Q: What surface of this Pseudomonas histidine kinase does the nanobody cover? The target, possibly a single domain of the protein, is: MHQPYVLIHQARPSHQILLHQALNAQGMFHVRISETSADLDACLNADHRPDLLILDHAMPTRAGLALLEQQHRTRALLFVGQATPERRNLAQEARNRGLWVLAELPWPLSMPSLQRALQALQVRPWRRIQTVTSAPHAH

The starting nanobody, numbered sequentially along its chain, is: QVQLQESGGGLVQPGGSLRLSCAASGSGVRLSTMGWYRQAPGKQRELVAAINSSGSTGYADSVKGRFTISRDNAKNTVYLQMNSLKPEDTAVYYCTALSSSSFRLYWGQGTQVTVSS

In silico complex, binder last:
Amino acid sequence: MHQPYVLIHQARPSHQILLHQALNAQGMFHVRISETSADLDACLNADHRPDLLILDHAMPTRAGLALLEQQHRTRALLFVGQATPERRNLAQEARNRGLWVLAELPWPLSMPSLQRALQALQVRPWRRIQTVTSAPHAH
Amino acid sequence: QVQLQESGGGLVQPGGSLRLSCAASGSGVRLSTMGWYRQAPGKQRELVAAINSSGSTGYADSVKGRFTISRDNAKNTVYLQMNSLKPEDTAVYYCTALSSSSFRLYWGQGTQVTVSS
Repeated sequence: MHQPYVLIHQARPSHQILLHQALNAQGMFHVRISETSADLDACLNADHRPDLLILDHAMPTRAGLALLEQQHRTRALLFVGQATPERRNLAQEARNRGLWVLAELPWPLSMPSLQRALQALQVRPWRRIQTVTSAPHAH
Repeated sequence: QVQLQESGGGLVQPGGSLRLSCAASGSGVRLSTMGWYRQAPGKQRELVAAINSSGSTGYADSVKGRFTISRDNAKNTVYLQMNSLKPEDTAVYYCTALSSSSFRLYWGQGTQVTVSS
């Protein structure tokens, strides 16, 4: 069994701790924190890439869009926080680019909602290790 | 590996102040973000405050304006200054820290704060 590698990209220290603890409570222990764009770039360009990238839904729009333009290196995205109404919805921009957005979760985190999003990721973790024909097991 | 030791808890009257300290010890681990949780009897643990290595902070709404988190990076120590204490601040306070070099969240054993006349 393969533990998903989760990268949390959050600048706010309270969000870093809350998300890390919430992931640990769900049995996910392969968790790394990134708080700057440079840290994020280093993590995404390493040989061991994250299965899930958790982003701040309120991150600056320019930084978010730049990230999405190069975000073919992570299997799935999760947005936490509230989108600013007067700005582009980064989660929708990710979907428009064909990226897999597991969920958009507000603060405070709902543990049942987080659990449901993470279960979707766990349906496929072994397929990364063994390349088999993806016969249609869509549902 | 890393051990977190809280100190400074105790009994204090409403309106009073208390300063918590948490010192990290151990070899080979560098800490990034440190923080404080609290757990009152019969309640869920809640994050109170957090601070990263560059000094950026975050607070729970229930303590904003009354509590201040700070750190001394040279001593690997985080502090929580608690002013204008109320009976609802009564809890066990736990220090936490994230490692920059491992995938672990570390926890202290907790220190009791009791606000009562």

A: It covers a target helix running through P13, S14, Q16, I17, L18, H20 and Q21, and the neighboring strand at V31, R32 and I33. The nanobody's T33, A50 and framework residues Y37, L47 and W107 lie against the helix. In its CDR3, L98 spans helix and strand, F103 rests by the strand, and L105 covers the target's H20 and Q21. Every structure and binding effect here is computed, not measured.

Q: How does the candidate N52L+L98I fare?

A: It is disfavored by the calculation. In the parent sequence, N52 of CDR2 grazes the target's A11, P13 and E35, while L98 nestles against Q16, I17, H20 and I33. The pair removes a polar amide and shifts a side-chain branch toward the backbone. No reliable binding pose emerges, and either substitution could be responsible.

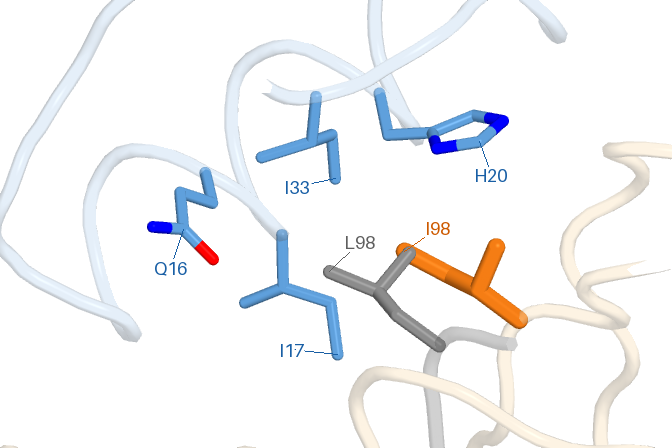
L98I is shown with target Q16, I17, H20 and I33, the old side chain in gray, the new one in orange and the target residues in blue. In every panel, a dashed line is a polar contact in that particular model; the text counts only contacts that most of the models share.

Q: What about A50S+L98W?

A: That is a large predicted loss, with no dependable pose. Serine adds a hydroxyl where A50 of CDR2 meets the target's P13 and S14, and tryptophan may be too bulky for leucine's place between helix and strand. Their effects cannot be separated.

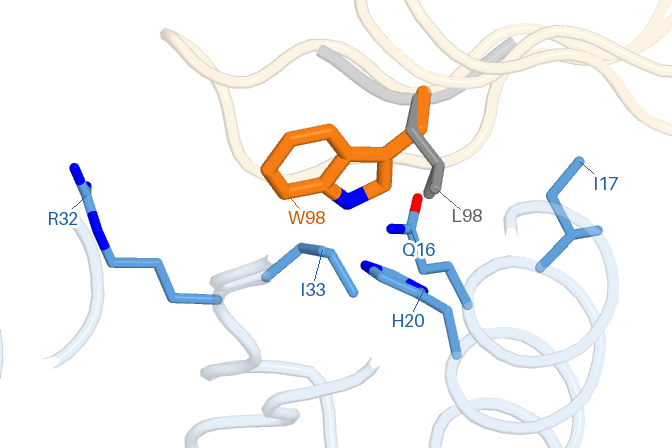
L98W, overlaid on the parent's pose, appears with target Q16, I17, H20, R32 and I33.

Q: And R30S?

A: The score is essentially unchanged. Neither arginine nor serine at this CDR1 position keeps a steady contact with the target, so the positive charge seems dispensable.

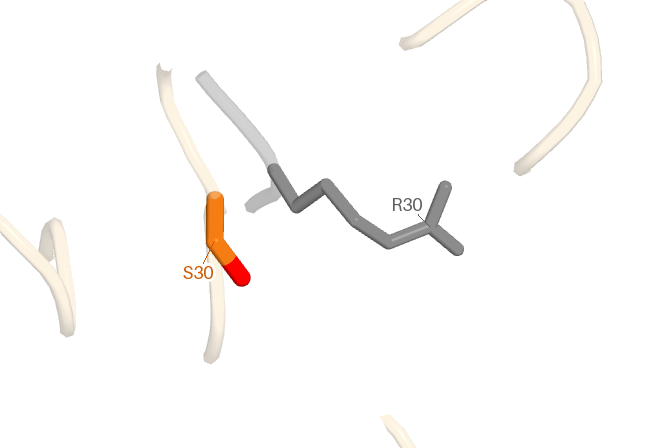
R30S is shown, with no target residue near enough to draw.

Q: What does G58Y+F103V do?

A: It comes out level with the parent in the calculation. Tyrosine in CDR2 reaches the target's S14, where glycine only brushed P13. Valine gives up phenylalanine's broad contact with H30, V31 and R32, and merely skims H20, F29 and V31. Elsewhere, binder Y37 gains a hydrogen bond to Q21, N52 gains one to the A11 backbone, and R104 settles against F29. Gains and losses may cancel.

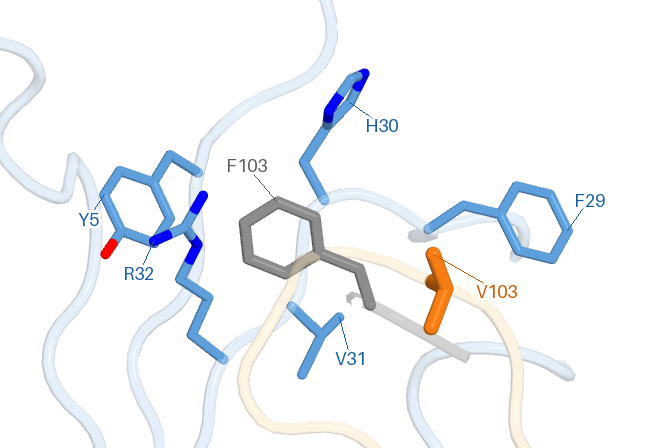
F103V is drawn beside target Y5, F29, H30, V31 and R32.

Q: How about T33P+N52V?

A: This candidate is expected to be a much weaker binder. T33 in CDR1 lies against the target's P13 and I17 and hydrogen-bonds to Q16. Proline lacks its hydroxyl and constrains the backbone, while valine removes the amide at 52. Either could explain why the model finds no trustworthy pose.

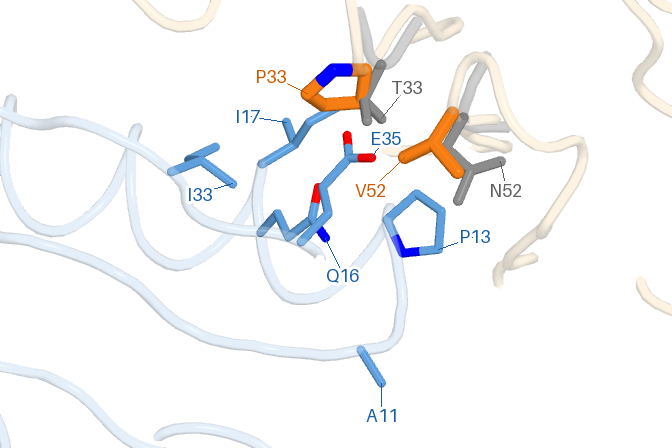
T33P and N52V appear with target A11, P13, Q16, I17, I33 and E35.

Q: Does M34Q matter?

A: It is neutral by the score. Both side chains at this CDR1 position have only marginal contact with the target's I17. Binder N52 gains contact with P13 and a hydrogen bond to the A11 backbone, and F103's backbone bonds to H20. But L98 loses Q16 and I17, and L105 loses Q21, so the shifts may offset one another.

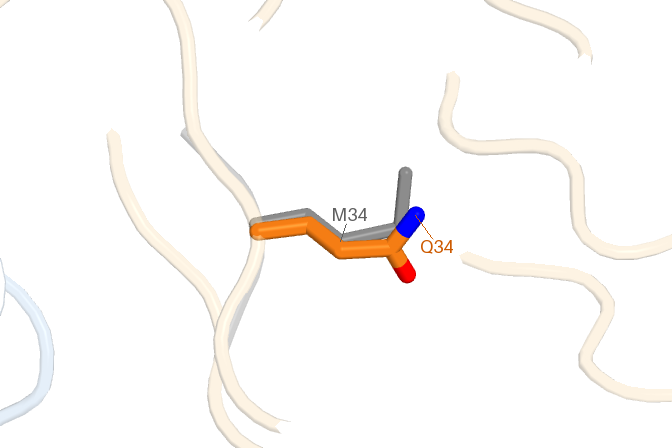
M34Q is pictured without target residues, as none is close enough.

Q: What happens with T33V?

A: A predicted loss, and the pose becomes uncertain. Valine has nearly threonine's shape, but a methyl replaces the hydroxyl. This suggests that the hydrogen bond to the target's Q16 matters, which also fits the result with proline.

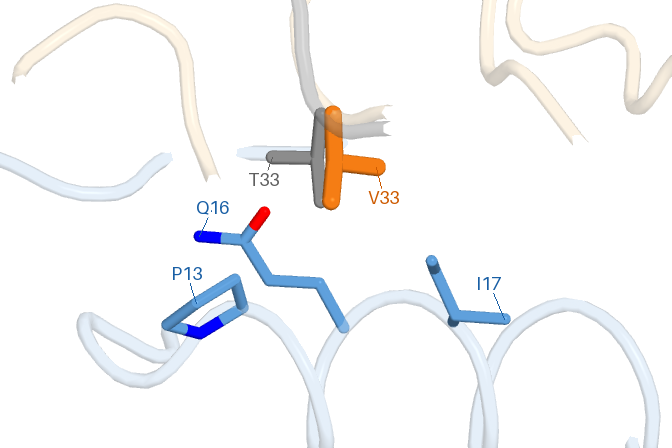
T33V, superimposed on the parent's pose, is shown with target P13, Q16 and I17.

Q: And N52Y?

A: The calculation strongly disfavors it. Asparagine's contact with the target's A11, P13 and E35 is light, yet tyrosine leaves no convincing pose. Given the candidates carrying leucine and valine here, the site probably prefers a compact polar side chain, though only tyrosine is tested alone.

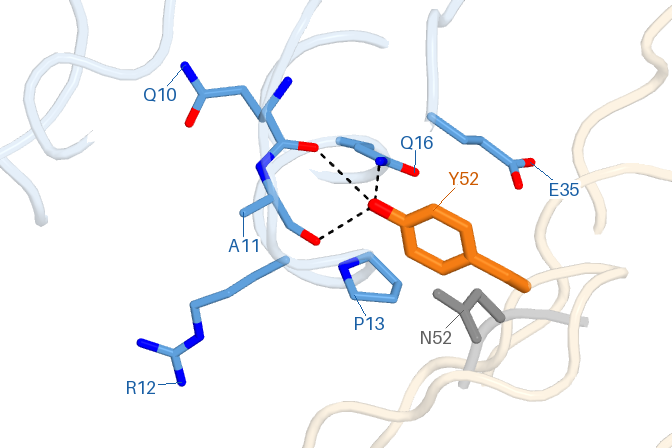
N52Y is displayed among target Q10, A11, R12, P13, Q16 and E35.

Q: What is the effect of F103Y?

A: Neither a predicted gain nor a loss. Tyrosine stays against the target's V31 and R32 and adds a hydrogen bond to R32, but loses contact with H30. The site seems to accept a polar group without rewarding this one.

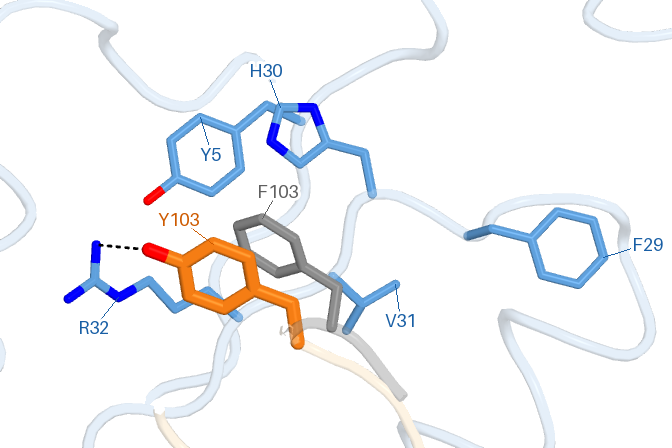
F103Y is shown near target Y5, F29, H30, V31 and R32.

Q: And its neighbor, R104H?

A: It is expected to bind about as well as the parent. Both residues only graze the target's H20, so arginine's length and charge appear to contribute little at this CDR3 position.

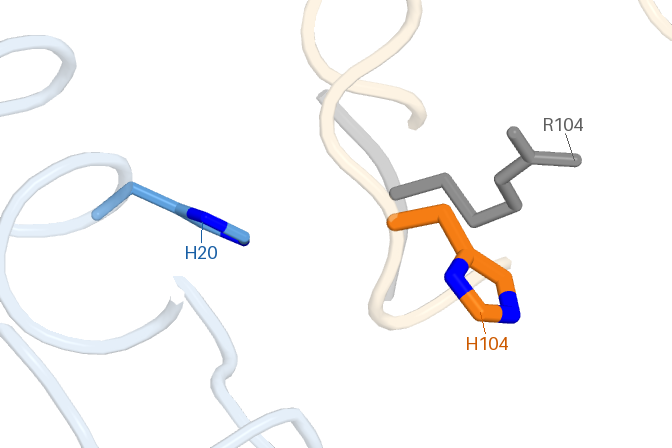
R104H appears next to target H20.

Q: How does I51W do?

A: It is far inferior by the score. I51 in CDR2 scarcely reaches the target's P13, and the variant has no reliable pose. This position usually points into a nanobody's core, so tryptophan may distort the support for A50 and N52.

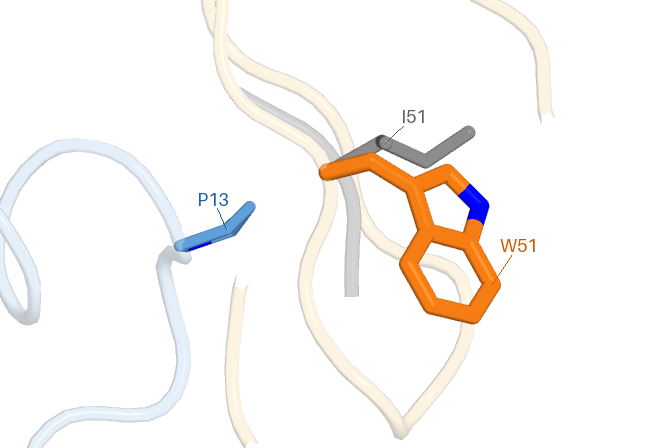
I51W, placed on the parent's pose, is drawn with target P13.

Q: What about S56V?

A: The calculation disfavors it. Valine sits more firmly against the target's P13 than this CDR2 serine does, and binder S53 gains a hydrogen bond to E35. These contacts do not explain the result; perhaps an exposed loop position suits a polar residue better.

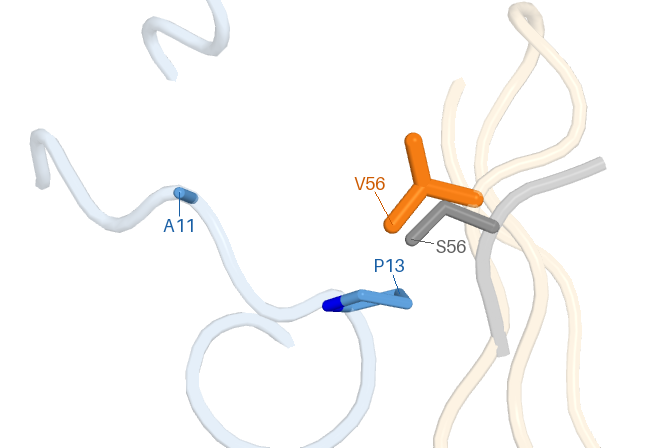
S56V is pictured with target A11 and P13.

Q: What comes of G35P+L105R?

A: The pair is expected to be a weaker binder, and its placement is uncertain. G35, at the end of CDR1, lies just by the target's I17, where proline could crowd the interface or disrupt the binder's strand. Arginine puts a charge where leucine covers H20 and Q21. Neither can be singled out.

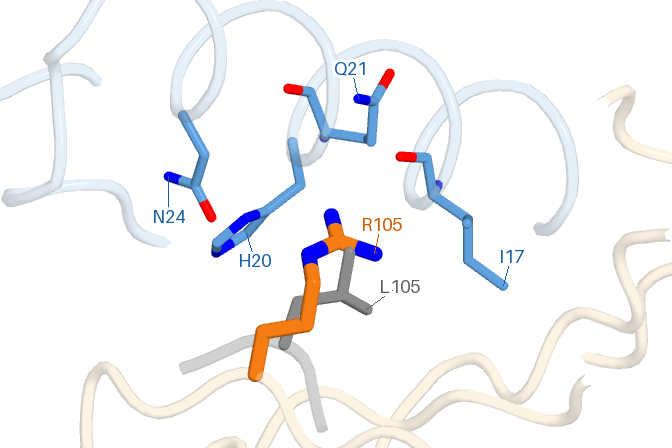
L105R, overlaid on the parent's pose, is shown with target I17, H20, Q21 and N24.

Q: And S56D+L98I?

A: This is a predicted gain, and it becomes the parent sequence. Aspartate, like serine, only brushes the target's P13, consistent with a polar preference at 56. Isoleucine keeps I17, H20 and I33 but loses Q16. Binder F103 gains a backbone hydrogen bond to H20 and lets go of H30. Neither substitution can take sole credit, though isoleucine's presence here points suspicion at N52L in the earlier pairing.

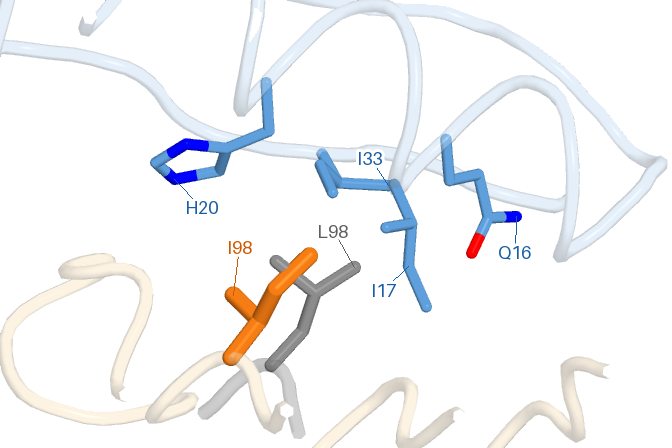
L98I is drawn against target Q16, I17, H20 and I33.

Q: How does S101R+L105N compare with that parent?

A: It is inferior by the score. Position 101 in CDR3 makes no lasting target contact with either side chain. Asparagine at 105 only skims the target's H20, Q21 and N24, whereas leucine lies snugly over H20 and Q21. Losing that hydrophobic cover is a plausible cause, also fitting L105R, but neither is tested alone.

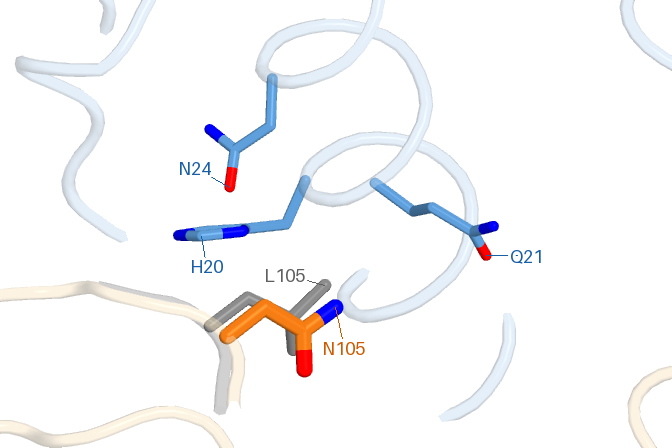
L105N appears with target H20, Q21 and N24.

Q: What does G35D do?

A: It brings a large predicted loss, with no credible pose. Aspartate adds bulk and a charge beside the target's hydrophobic I17. Taken with the proline candidate, this suggests that glycine leaves room the helix needs.

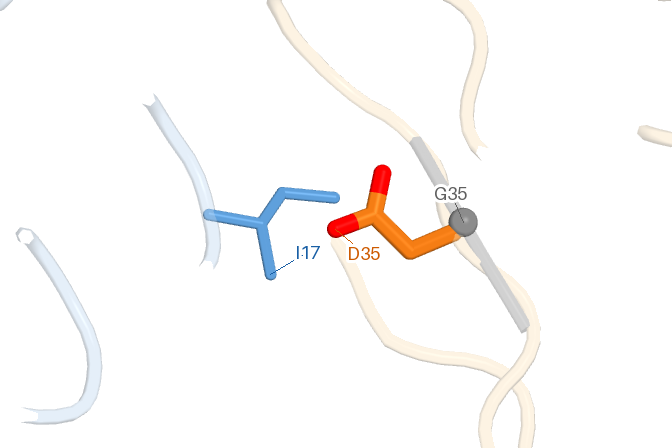
G35D, superimposed on the parent's pose, is shown beside target I17.

Q: And F103H?

A: It is strongly favored by the calculation and is carried forward. Like phenylalanine, histidine rests against the target's R32 and hydrogen-bonds to H20 through its backbone, while binder I98 loses contact with I17. The contacts do not account for so large a gain. Since valine and tyrosine bring no improvement in their earlier candidates, a small polar ring may particularly suit this strand edge.

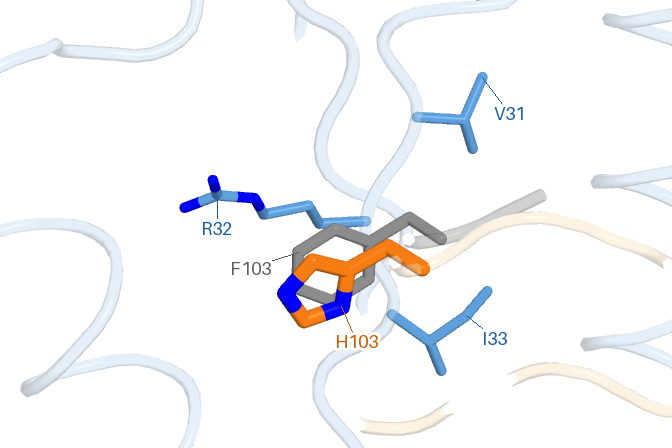
F103H is displayed with target V31, R32 and I33.

Q: What about S32G?

A: The candidate is superior by the score and replaces the parent. Neither residue at this CDR1 position holds a steady target contact, so the effect is probably indirect, perhaps through glycine's freer backbone. The binder's neighboring T33 gains a hydrogen bond to the target's E35, I98 regains I17, and H103 bonds to the backbone of I33.

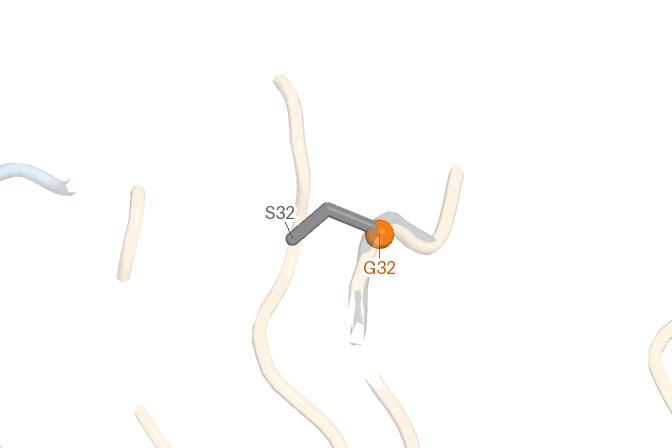
S32G is shown alone, with no target residue close enough to include.

Q: Which design is best overall?

A: The one carrying S32G+S56D+L98I+F103H, which has a confidently modelled interface and is expected to be a much stronger binder than the start. Its sequence is: QVQLQESGGGLVQPGGSLRLSCAASGSGVRLGTMGWYRQAPGKQRELVAAINSSGDTGYADSVKGRFTISRDNAKNTVYLQMNSLKPEDTAVYYCTAISSSSHRLYWGQGTQVTVSS

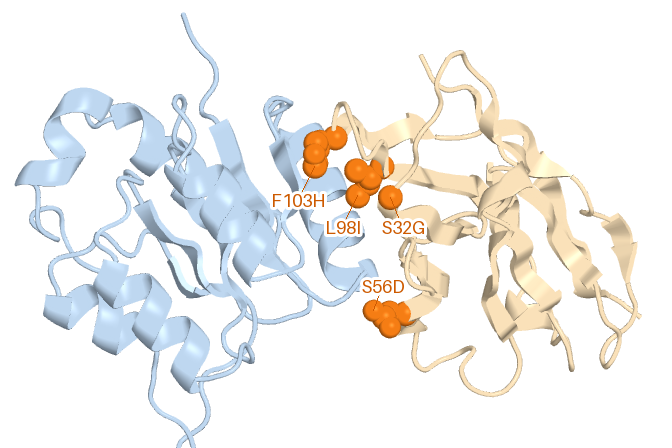
The final complex shows the target in pale blue, the binder in pale orange and the side chains that differ from the start as orange spheres.

Q: What does this target want from a binder?

A: The predictions favor mostly nonpolar cover for the helix, with well-placed hydrogen bonds alongside. Binder A50 and L47 cover the target's P13, S14 and L18. Y37 and T96 meet I17, while L105 and W107 lie over the H20 and Q21 end. A medium-sized aliphatic residue at 98, here isoleucine, bridges the helix and the target's I33.

For polar contacts, they favor threonine at 33, bonding to the target's Q16 and E35, and histidine at 103, bonding to R32 and the I33 backbone and, through its own backbone, to H20. Glycine is preferred at 32 and 35, asparagine at 52 and a polar residue at 56, while 30 and 104 tolerate the changes tried.

They disfavor removing the hydroxyl at 33, large rings at 51 or 52, aspartate at 35 and valine at 56. Tryptophan at 98 and polar residues at 105 also look unpromising, although that evidence comes only from paired substitutions.